# Mutating a minibinder against a Halobellus HPr protein

The target is an HPr family phosphocarrier protein from Halobellus.

Target sequence: MQPEQVASLPSNGGTTDPGGRRFTIASAELASEMATAEGSVVVHHETGLHARPASKFVQTASQFESEIQIRKDGEEANAKSSIAVISLGVGPGEEIQITAEGDDSEAAIERLVELVESDFELDS

Starting binder: SALAAYKRMLRRYIRIGKGAIAQLERPLREEPMLRAERRDDEKFLRMMKRDLADHQARLAEANQ

Predicted structure:
Amino acid sequence: MQPEQVASLPSNGGTTDPGGRRFTIASAELASEMATAEGSVVVHHETGLHARPASKFVQTASQFESEIQIRKDGEEANAKSSIAVISLGVGPGEEIQITAEGDDSEAAIERLVELVESDFELDS
Amino acid sequence: SALAAYKRMLRRYIRIGKGAIAQLERPLREEPMLRAERRDDEKFLRMMKRDLADHQARLAEANQ
Repeated sequence: MQPEQVASLPSNGGTTDPGGRRFTIASAELASEMATAEGSVVVHHETGLHARPASKFVQTASQFESEIQIRKDGEEANAKSSIAVISLGVGPGEEIQITAEGDDSEAAIERLVELVESDFELDS
Repeated sequence: SALAAYKRMLRRYIRIGKGAIAQLERPLREEPMLRAERRDDEKFLRMMKRDLADHQARLAEANQ
């Protein structure tokens, strides 16, 4: 009796490519070559991401060489463009996602998340 | 179309940018404020004007 052996298909859902090796080194090299980082944070400031909070956010983002995007509710904007950031319309209590691509991407995300979490009280 | 959506985004940014610039320029011209606050607002104003000019140039290019 061989219902499971019928198609010479002994594998049951990802069970068993018994000799296969996944090519993990290439994946690690791709991640290293395309340094990326991301974070999410809630904007609590009473003006949201407008006026001086927006100015501080954009100026801080501009200090980094990485490409940086900010996203709210599926809408995305260049974090280094003051008008694009203001145009997202981020209000108090709204969550944003920040992504960065580049050699300094992790530092960029850490700094921007910290800036937002500090209610834009950091002077950098 | 993708081009039409791009032009719509640029027109929106230009409209928003012009309004934001006007709203910031009025207090800078007419109200007392701390020197540090003035410097910060003037820097942000320059950033917005640079971005507005870029969006206007891109729209002009897209309309050719």

All structures and binding changes here come from a computer model's assessment of predicted interfaces, not from measurements.

## Contacts around the target's Ser87, Ile83 and Ser55

Step 1 mutates Arg12 to His and Leu52 to Asp. The binder's Arg12 forms a salt bridge with the target's Glu75 and hydrogen-bonds to its Ser87 backbone, while Leu52 grazes its Ile83. Predicted binding deteriorates sharply, and no reliable pose emerges. Histidine is probably too short for the bridge, and aspartate puts charge beside a hydrophobic residue.

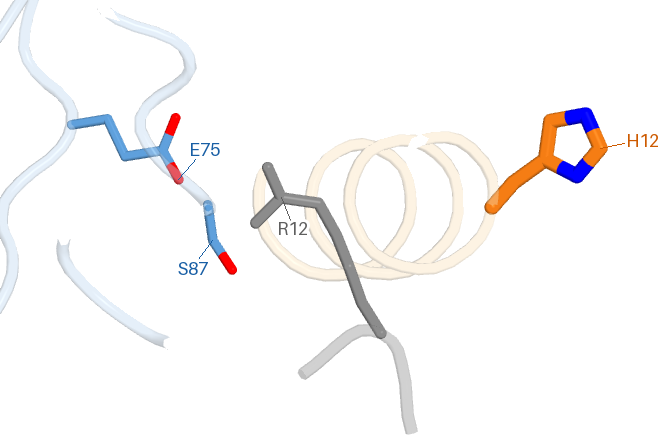
Arg12 to His, overlaid on the earlier pose near Glu75 and Ser87, with the old side chain gray, the new one orange and target residues blue. Throughout, dashed lines are the polar contacts of just the one model drawn; a bond that most other predictions lack is treated as absent in the text.

Step 2 makes Gly17 to Leu, Asp40 to Gln and His55 to Leu. His55 rests on the target's Ile83, Gly17 brushes it, and Asp40 skims the target's Ser55. Modelled binding falls far below the baseline, the best design so far. The pose is uncertain, though leucine could crowd the space glycine leaves open.

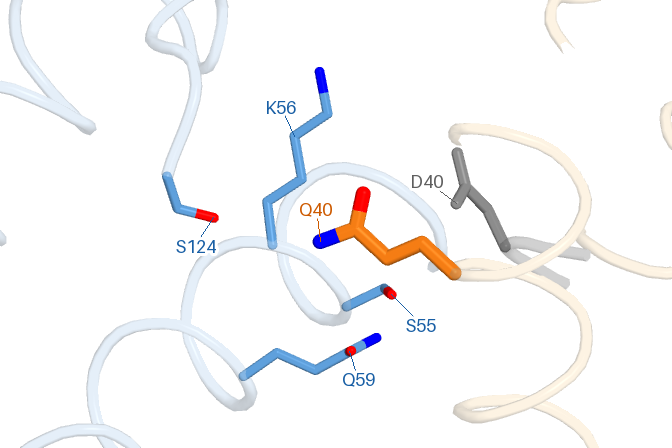
Asp40 to Gln near the target's Ser55, Lys56 and Gln59.

Step 3 makes Glu37 to Lys and Phe44 to His. Glu37 lies against the target's Arg52, and Phe44 against its Ala54, Ser55, Ser82 and Ile86. The complex is predicted to form more readily, so both mutations are kept. Lys37 hardly reaches Arg52, while His44 contacts the target's Ala51 and Ser55 and hydrogen-bonds to its Ser82. The binder's Asp51 trades a bond to Ser82 for one to the target's Ile83 backbone. A polar ring may suit this serine-rich patch, but neither mutation is tested alone.

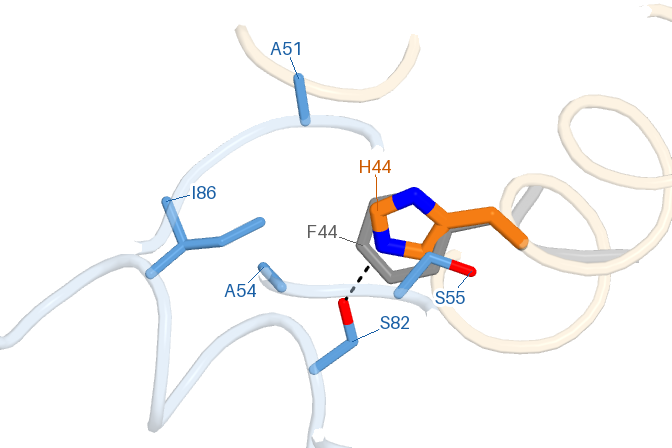
Phe44 to His among the target's Ala51, Ala54, Ser55, Ser82 and Ile86.

Step 4 makes Tyr13 to Asn, Gly17 to Ser and His44 to Ser. Tyr13 covers the target's Ile83, Ala84 and Ser87, Gly17 brushes Ile83, and His44 bonds to the target's Ser82. This variant is expected to bind far more loosely and has no dependable pose. Losing both rings plausibly removes too much contact surface.

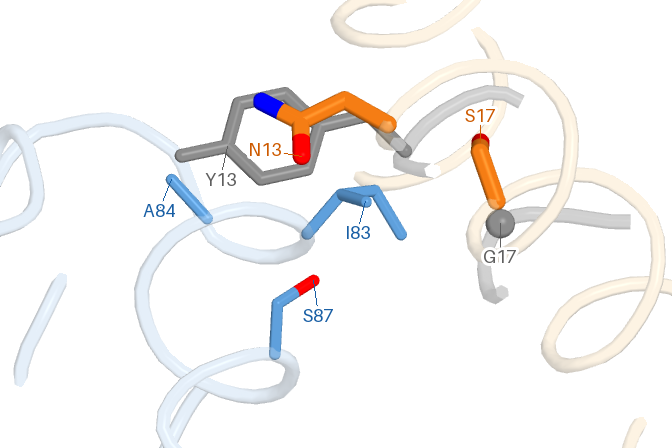
Tyr13 to Asn and Gly17 to Ser beside the target's Ile83, Ala84 and Ser87.

## The target's Ser81 to Ile83 stretch

Step 5 makes Arg12 to Tyr and Asp51 to Tyr. Arg12 bridges to the target's Glu75, and Asp51 hydrogen-bonds to its Ser81 and the backbone of Ser82 and Ile83. The pair is predicted to be highly detrimental, leaving the placement unresolved. A small carboxylate suits backbone NH groups at the start of a helix, a job tyrosine probably cannot do. The salt bridge also becomes impossible.

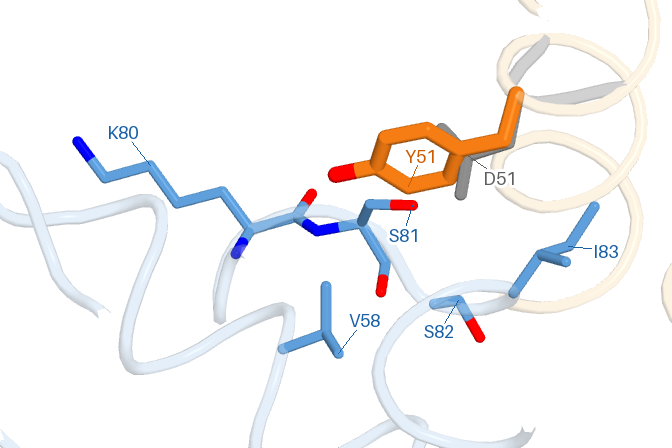
Asp51 to Tyr, overlaid on the earlier pose by the target's Ser81, Ser82 and Ile83.

Step 6 makes His44 to Trp and Asp51 to Thr, replacing both residues that bond to the target's Ser82. The computed effect is a large reduction in binding, with no trustworthy pose. Tryptophan may be too bulky, and threonine lacks aspartate's charge and reach.

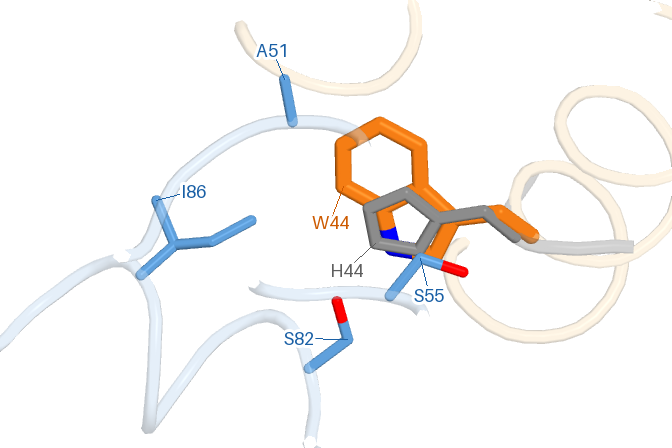
His44 to Trp, overlaid on the earlier pose near the target's Ala51, Ser55, Ser82 and Ile86.

Step 7 mutates just His55 to Tyr, where histidine leans on the target's Ile83. Predicted binding improves, and Tyr55 joins the baseline. It keeps that contact and adds a hydrogen bond to the target's Ser81, although the binder's Asp51 loses its bond to the Ile83 backbone. Tyrosine likely helps by pairing a hydrophobic face with a far-reaching hydroxyl.

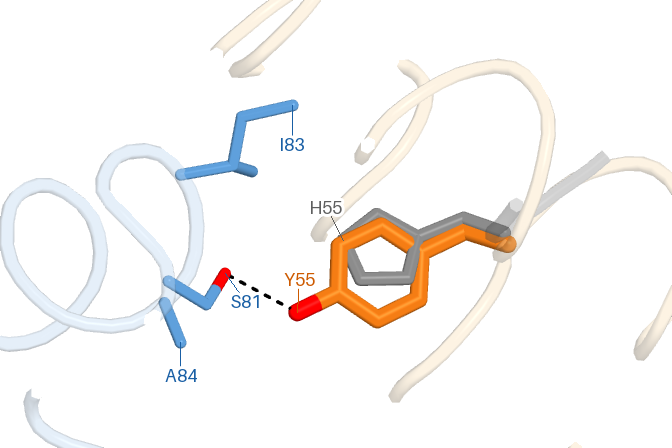
His55 to Tyr beside the target's Ser81, Ile83 and Ala84.

Step 8 mutates Met48 to Gln. Methionine lightly touches the target's Ser82, Ile83 and Ile86. Modelled binding drops steeply, and the binder cannot be placed with confidence. Even a light contact can matter, presumably because a polar amide is costly to bury beside isoleucines.

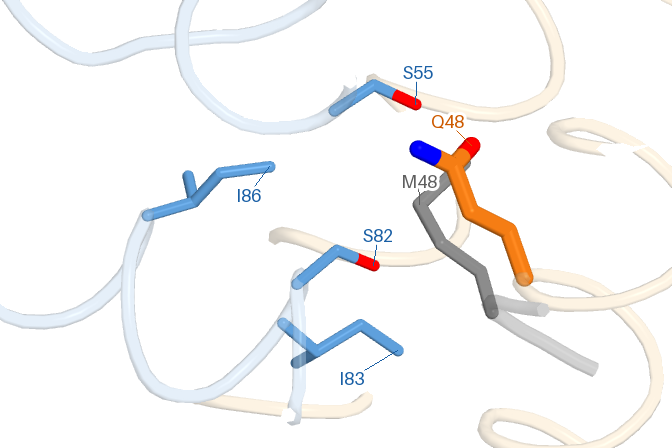
Met48 to Gln near the target's Ser82, Ile83 and Ile86.

## The flanks at the target's Ser87 and Gln59

Step 9 makes Ile16 to Val and Lys43 to Ile. Ile16 sits on the target's Ser87, and Lys43 hydrogen-bonds to its Gln59. The complex is predicted to form less readily. Val16 meets the target's Ile86 and Ser87, but Ile43 only skims Gln59. The lost hydrogen bond may contribute.

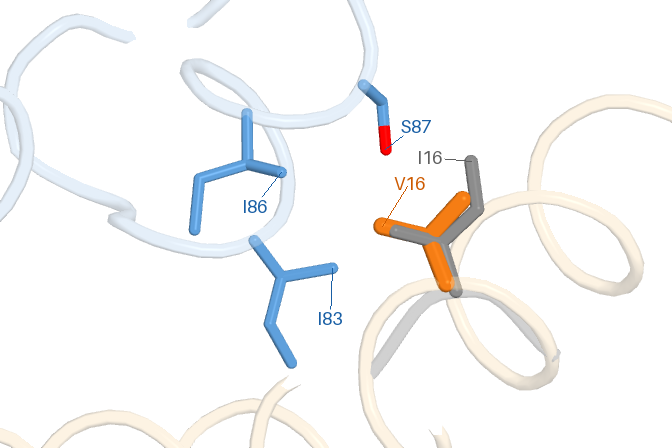
Ile16 to Val by the target's Ile83, Ile86 and Ser87.

Step 10 makes Tyr13 to Trp and Asp51 to Glu. Tyr13 spans the target's Ile83, Ala84 and Ser87, while Asp51 bonds to its Ser81 and Ser82 backbone. Binding is expected to be much looser. Trp13 keeps Ala84 and bonds to Ser87 but leaves Ile83, and Glu51 keeps aspartate's bonds while adding one to the Ile83 backbone. These contacts hardly explain the drop, though larger side chains may strain the fit.

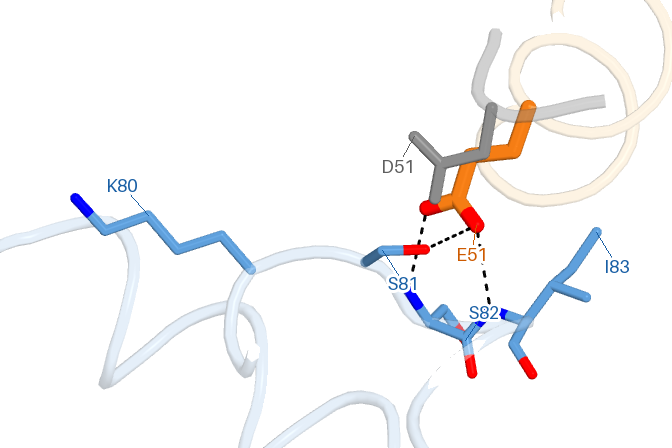
Asp51 to Glu against the target's Ser81, Ser82 and Ile83.

Step 11 combines Ile16 to Val and Lys43 to Ile, beside the target's Ser87 and Gln59, with Pro27 to Lys. Pro27 has no steady target contact. The set is predicted to be beneficial, and all three are kept. Val16 and Ile43 touch the target only lightly, and Lys27 sits near its like-charged Arg52. Comparison with step 9 credits Pro27 to Lys, yet the contacts do not explain why. Removing proline may relax the binder's first helix.

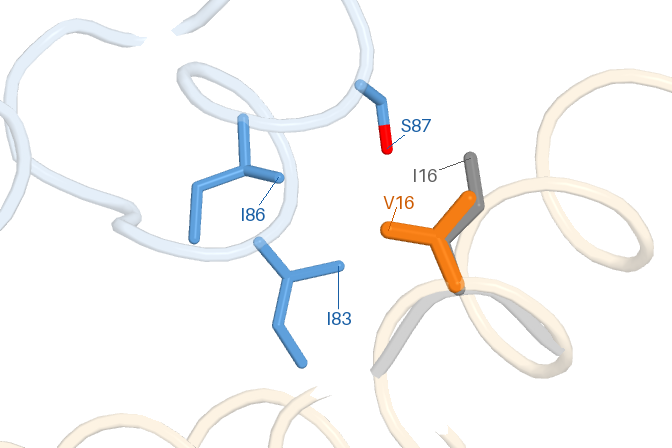
Ile16 to Val near the target's Ile83, Ile86 and Ser87.

Step 12 makes Met33 to Ala, Ile43 to Ser and Met47 to His. Met33 grazes the target's Arg52, Ile43 grazes its Gln59, and Met47 lies across its Val58 and Gln59. The computed effect is about neutral, so the baseline stays. Ala33 and Ser43 lose contact, while His47 keeps Val58 and bonds to the target's Ser82 backbone. This edge seems tolerant, unless gains and losses cancel.

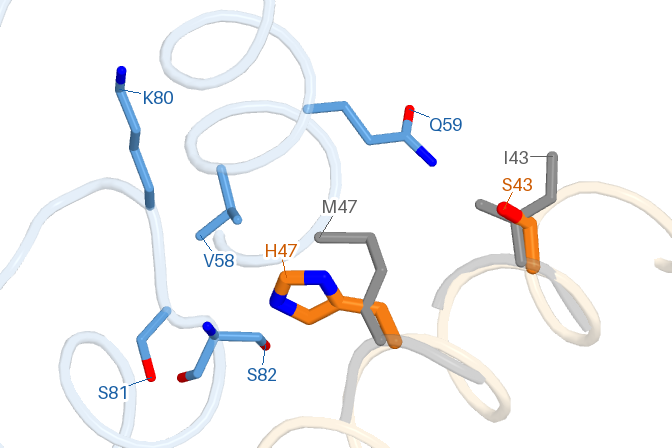
Met47 to His and Ile43 to Ser near the target's Val58, Gln59 and Ser82.

## The target's Ser82 patch and Glu75 edge

Step 13 makes Val16 to Ile and His44 to Phe. Val16 brushes the target's Ile83, Ile86 and Ser87, and His44 bonds to its Ser82. Predicted binding deteriorates. Ile16 settles against Ile86 and Ser87, while Phe44 contacts the target's Ala54, Ser55 and Ser82 without a hydrogen bond. The salt bridge to the target's Arg52 also shifts from the binder's Asp41 to Asp40. Losing histidine's bond is a plausible cost.

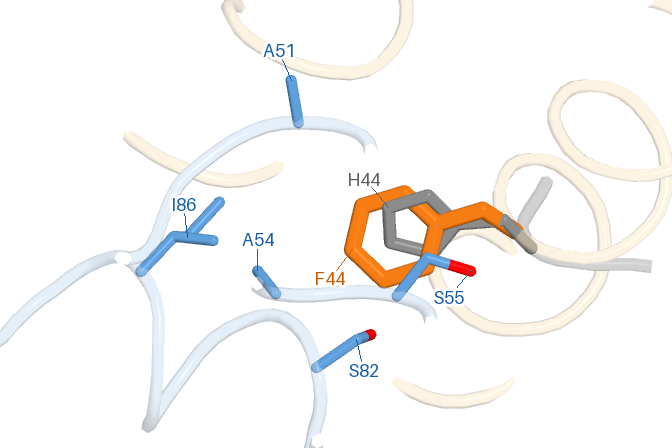
His44 to Phe among the target's Ala54, Ser55 and Ser82.

Step 14 pairs Val16 to Thr with His44 to Phe, from the same starting contacts. Modelled binding declines versus the baseline. Thr16 meets the target's Ile86 and Ser87, and Phe44 again rests on its Ser82 without bonding. The shared phenylalanine is the natural suspect, although both variants also lose Val16.

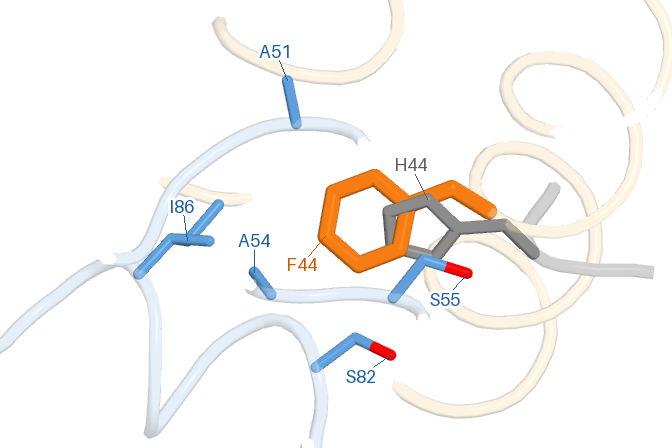
His44 to Phe beside the target's Ala51, Ala54, Ser55 and Ser82.

Step 15 mutates only Tyr13 to His, where tyrosine covers the target's Ile83, Ala84 and Ser87. The complex is predicted to form far less readily. His13 retains only Ile83, suggesting that the smaller ring cannot span this surface.

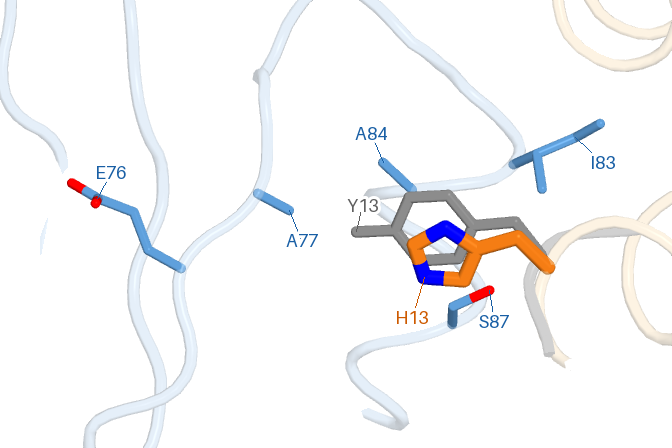
Tyr13 to His by the target's Ile83, Ala84 and Ser87.

Step 16 makes Arg12 to Lys and Tyr55 to Lys. Arg12 links the target's Glu75 and Ser87, and Tyr55 engages its Ser81 and Ile83. The variant is expected to bind much more weakly. Lys12 keeps the Ser87 backbone bond but loses the salt bridge, Lys55 merely grazes Ser81, and the binder's Met48 slips off Ile83. Arginine's broad tip may be needed to hold both partners, but uncovering Ile83 could matter as much.

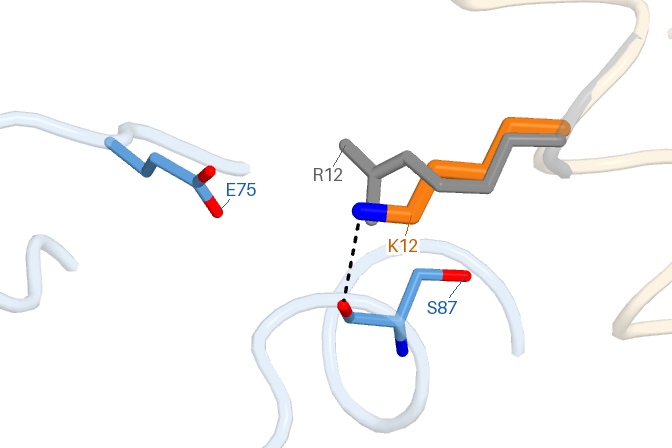
Arg12 to Lys near the target's Glu75 and Ser87.

## Around the target's Arg52

Step 17 makes Tyr13 to Arg and Asp40 to Met. Tyr13 covers the target's Ile83, Ala84 and Ser87, while Asp40 has no lasting contact. The pair is predicted to be roughly neutral and is not kept. Arg13 retains Ala84 and bonds to the target's Glu76 backbone, and Met40 lies against its Arg52 and Lys56. These new contacts may offset the lost ring.

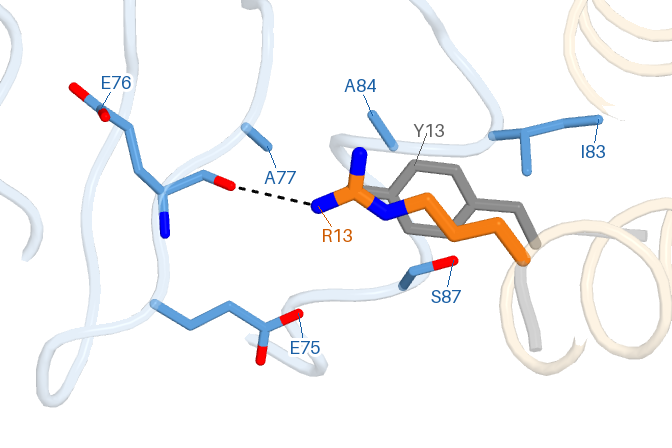
Tyr13 to Arg near the target's Glu76 and Ala84.

Step 18 makes Asp40 to Glu and Met48 to Leu. Asp40 is out of steady contact, and Met48 now rests on the target's Ile83. The computed effect is an improvement, and both enter the baseline. Glu40 forms a salt bridge with the target's Arg52, while Leu48 lightly touches its Ser82, Ile83 and Ile86. Glutamate's extra reach and leucine's hydrophobicity could each contribute.

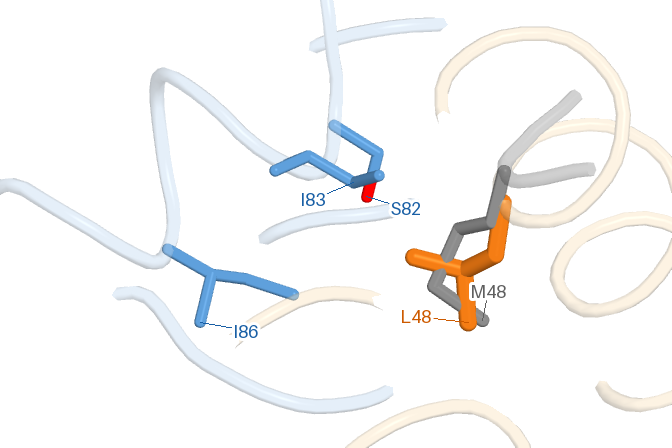
Met48 to Leu beside the target's Ser82, Ile83 and Ile86.

Step 19 makes Val16 to Thr, Lys37 to Glu and His44 to Phe. Val16 brushes the target's Ile83, Ile86 and Ser87, Lys37 lies against its like-charged Arg52, and His44 bonds to its Ser82. Predicted binding remains comparable, so the baseline stays. Thr16 and Phe44 sit as in step 14, Glu37 contacts Arg52, and the binder's Met47 and Asp51 gain contacts with Ser82. Relieving the charge repulsion may offset histidine's lost bond, though the baseline has also changed since step 14.

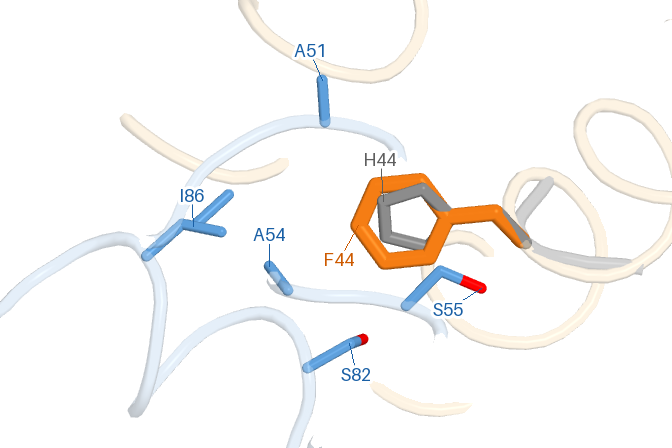
His44 to Phe amid the target's Ala51, Ala54, Ser55 and Ser82.

## What this target wants

The best design comes from step 18. It has a confidently modelled interface and is predicted to bind far better than the start, carrying Val16, Lys27, Lys37, Glu40, Ile43, His44, Leu48 and Tyr55.

Final binder: SALAAYKRMLRRYIRVGKGAIAQLERKLREEPMLRAKRREDEIHLRMLKRDLADYQARLAEANQ

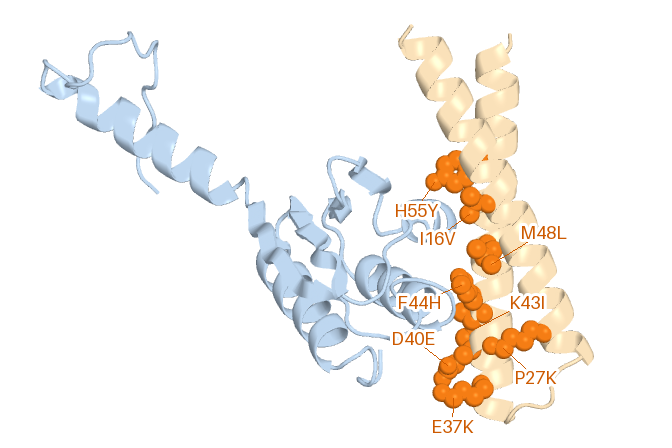
The final complex, with the target pale blue, the binder pale orange and mutated side chains as orange spheres.

On the binder's first helix, the predictions favor Arg12 linking the target's Glu75 and Ser87, and Tyr13 covering its Ile83, Ala84 and Ser87. On the second, they favor a short carboxylate at 51 against the target's Ser82 backbone, Tyr55 across its Ser81 and Ile83, and a hydrophobic residue at 48. They lean toward a hydrogen-bonding histidine at 44, with Glu40 and Asp41 pairing with the target's Arg52. Binder positions 16, 43 and 47 look more flexible.

The predictions argue against glutamine at 48, histidine at 13 and proline at 27. Every variant replacing Arg12, Gly17 or Asp51 also fares far worse in the model, though always alongside other mutations. Lys27 and Lys37 both sit near the target's Arg52, so their presence is no reason to add more positive charge there.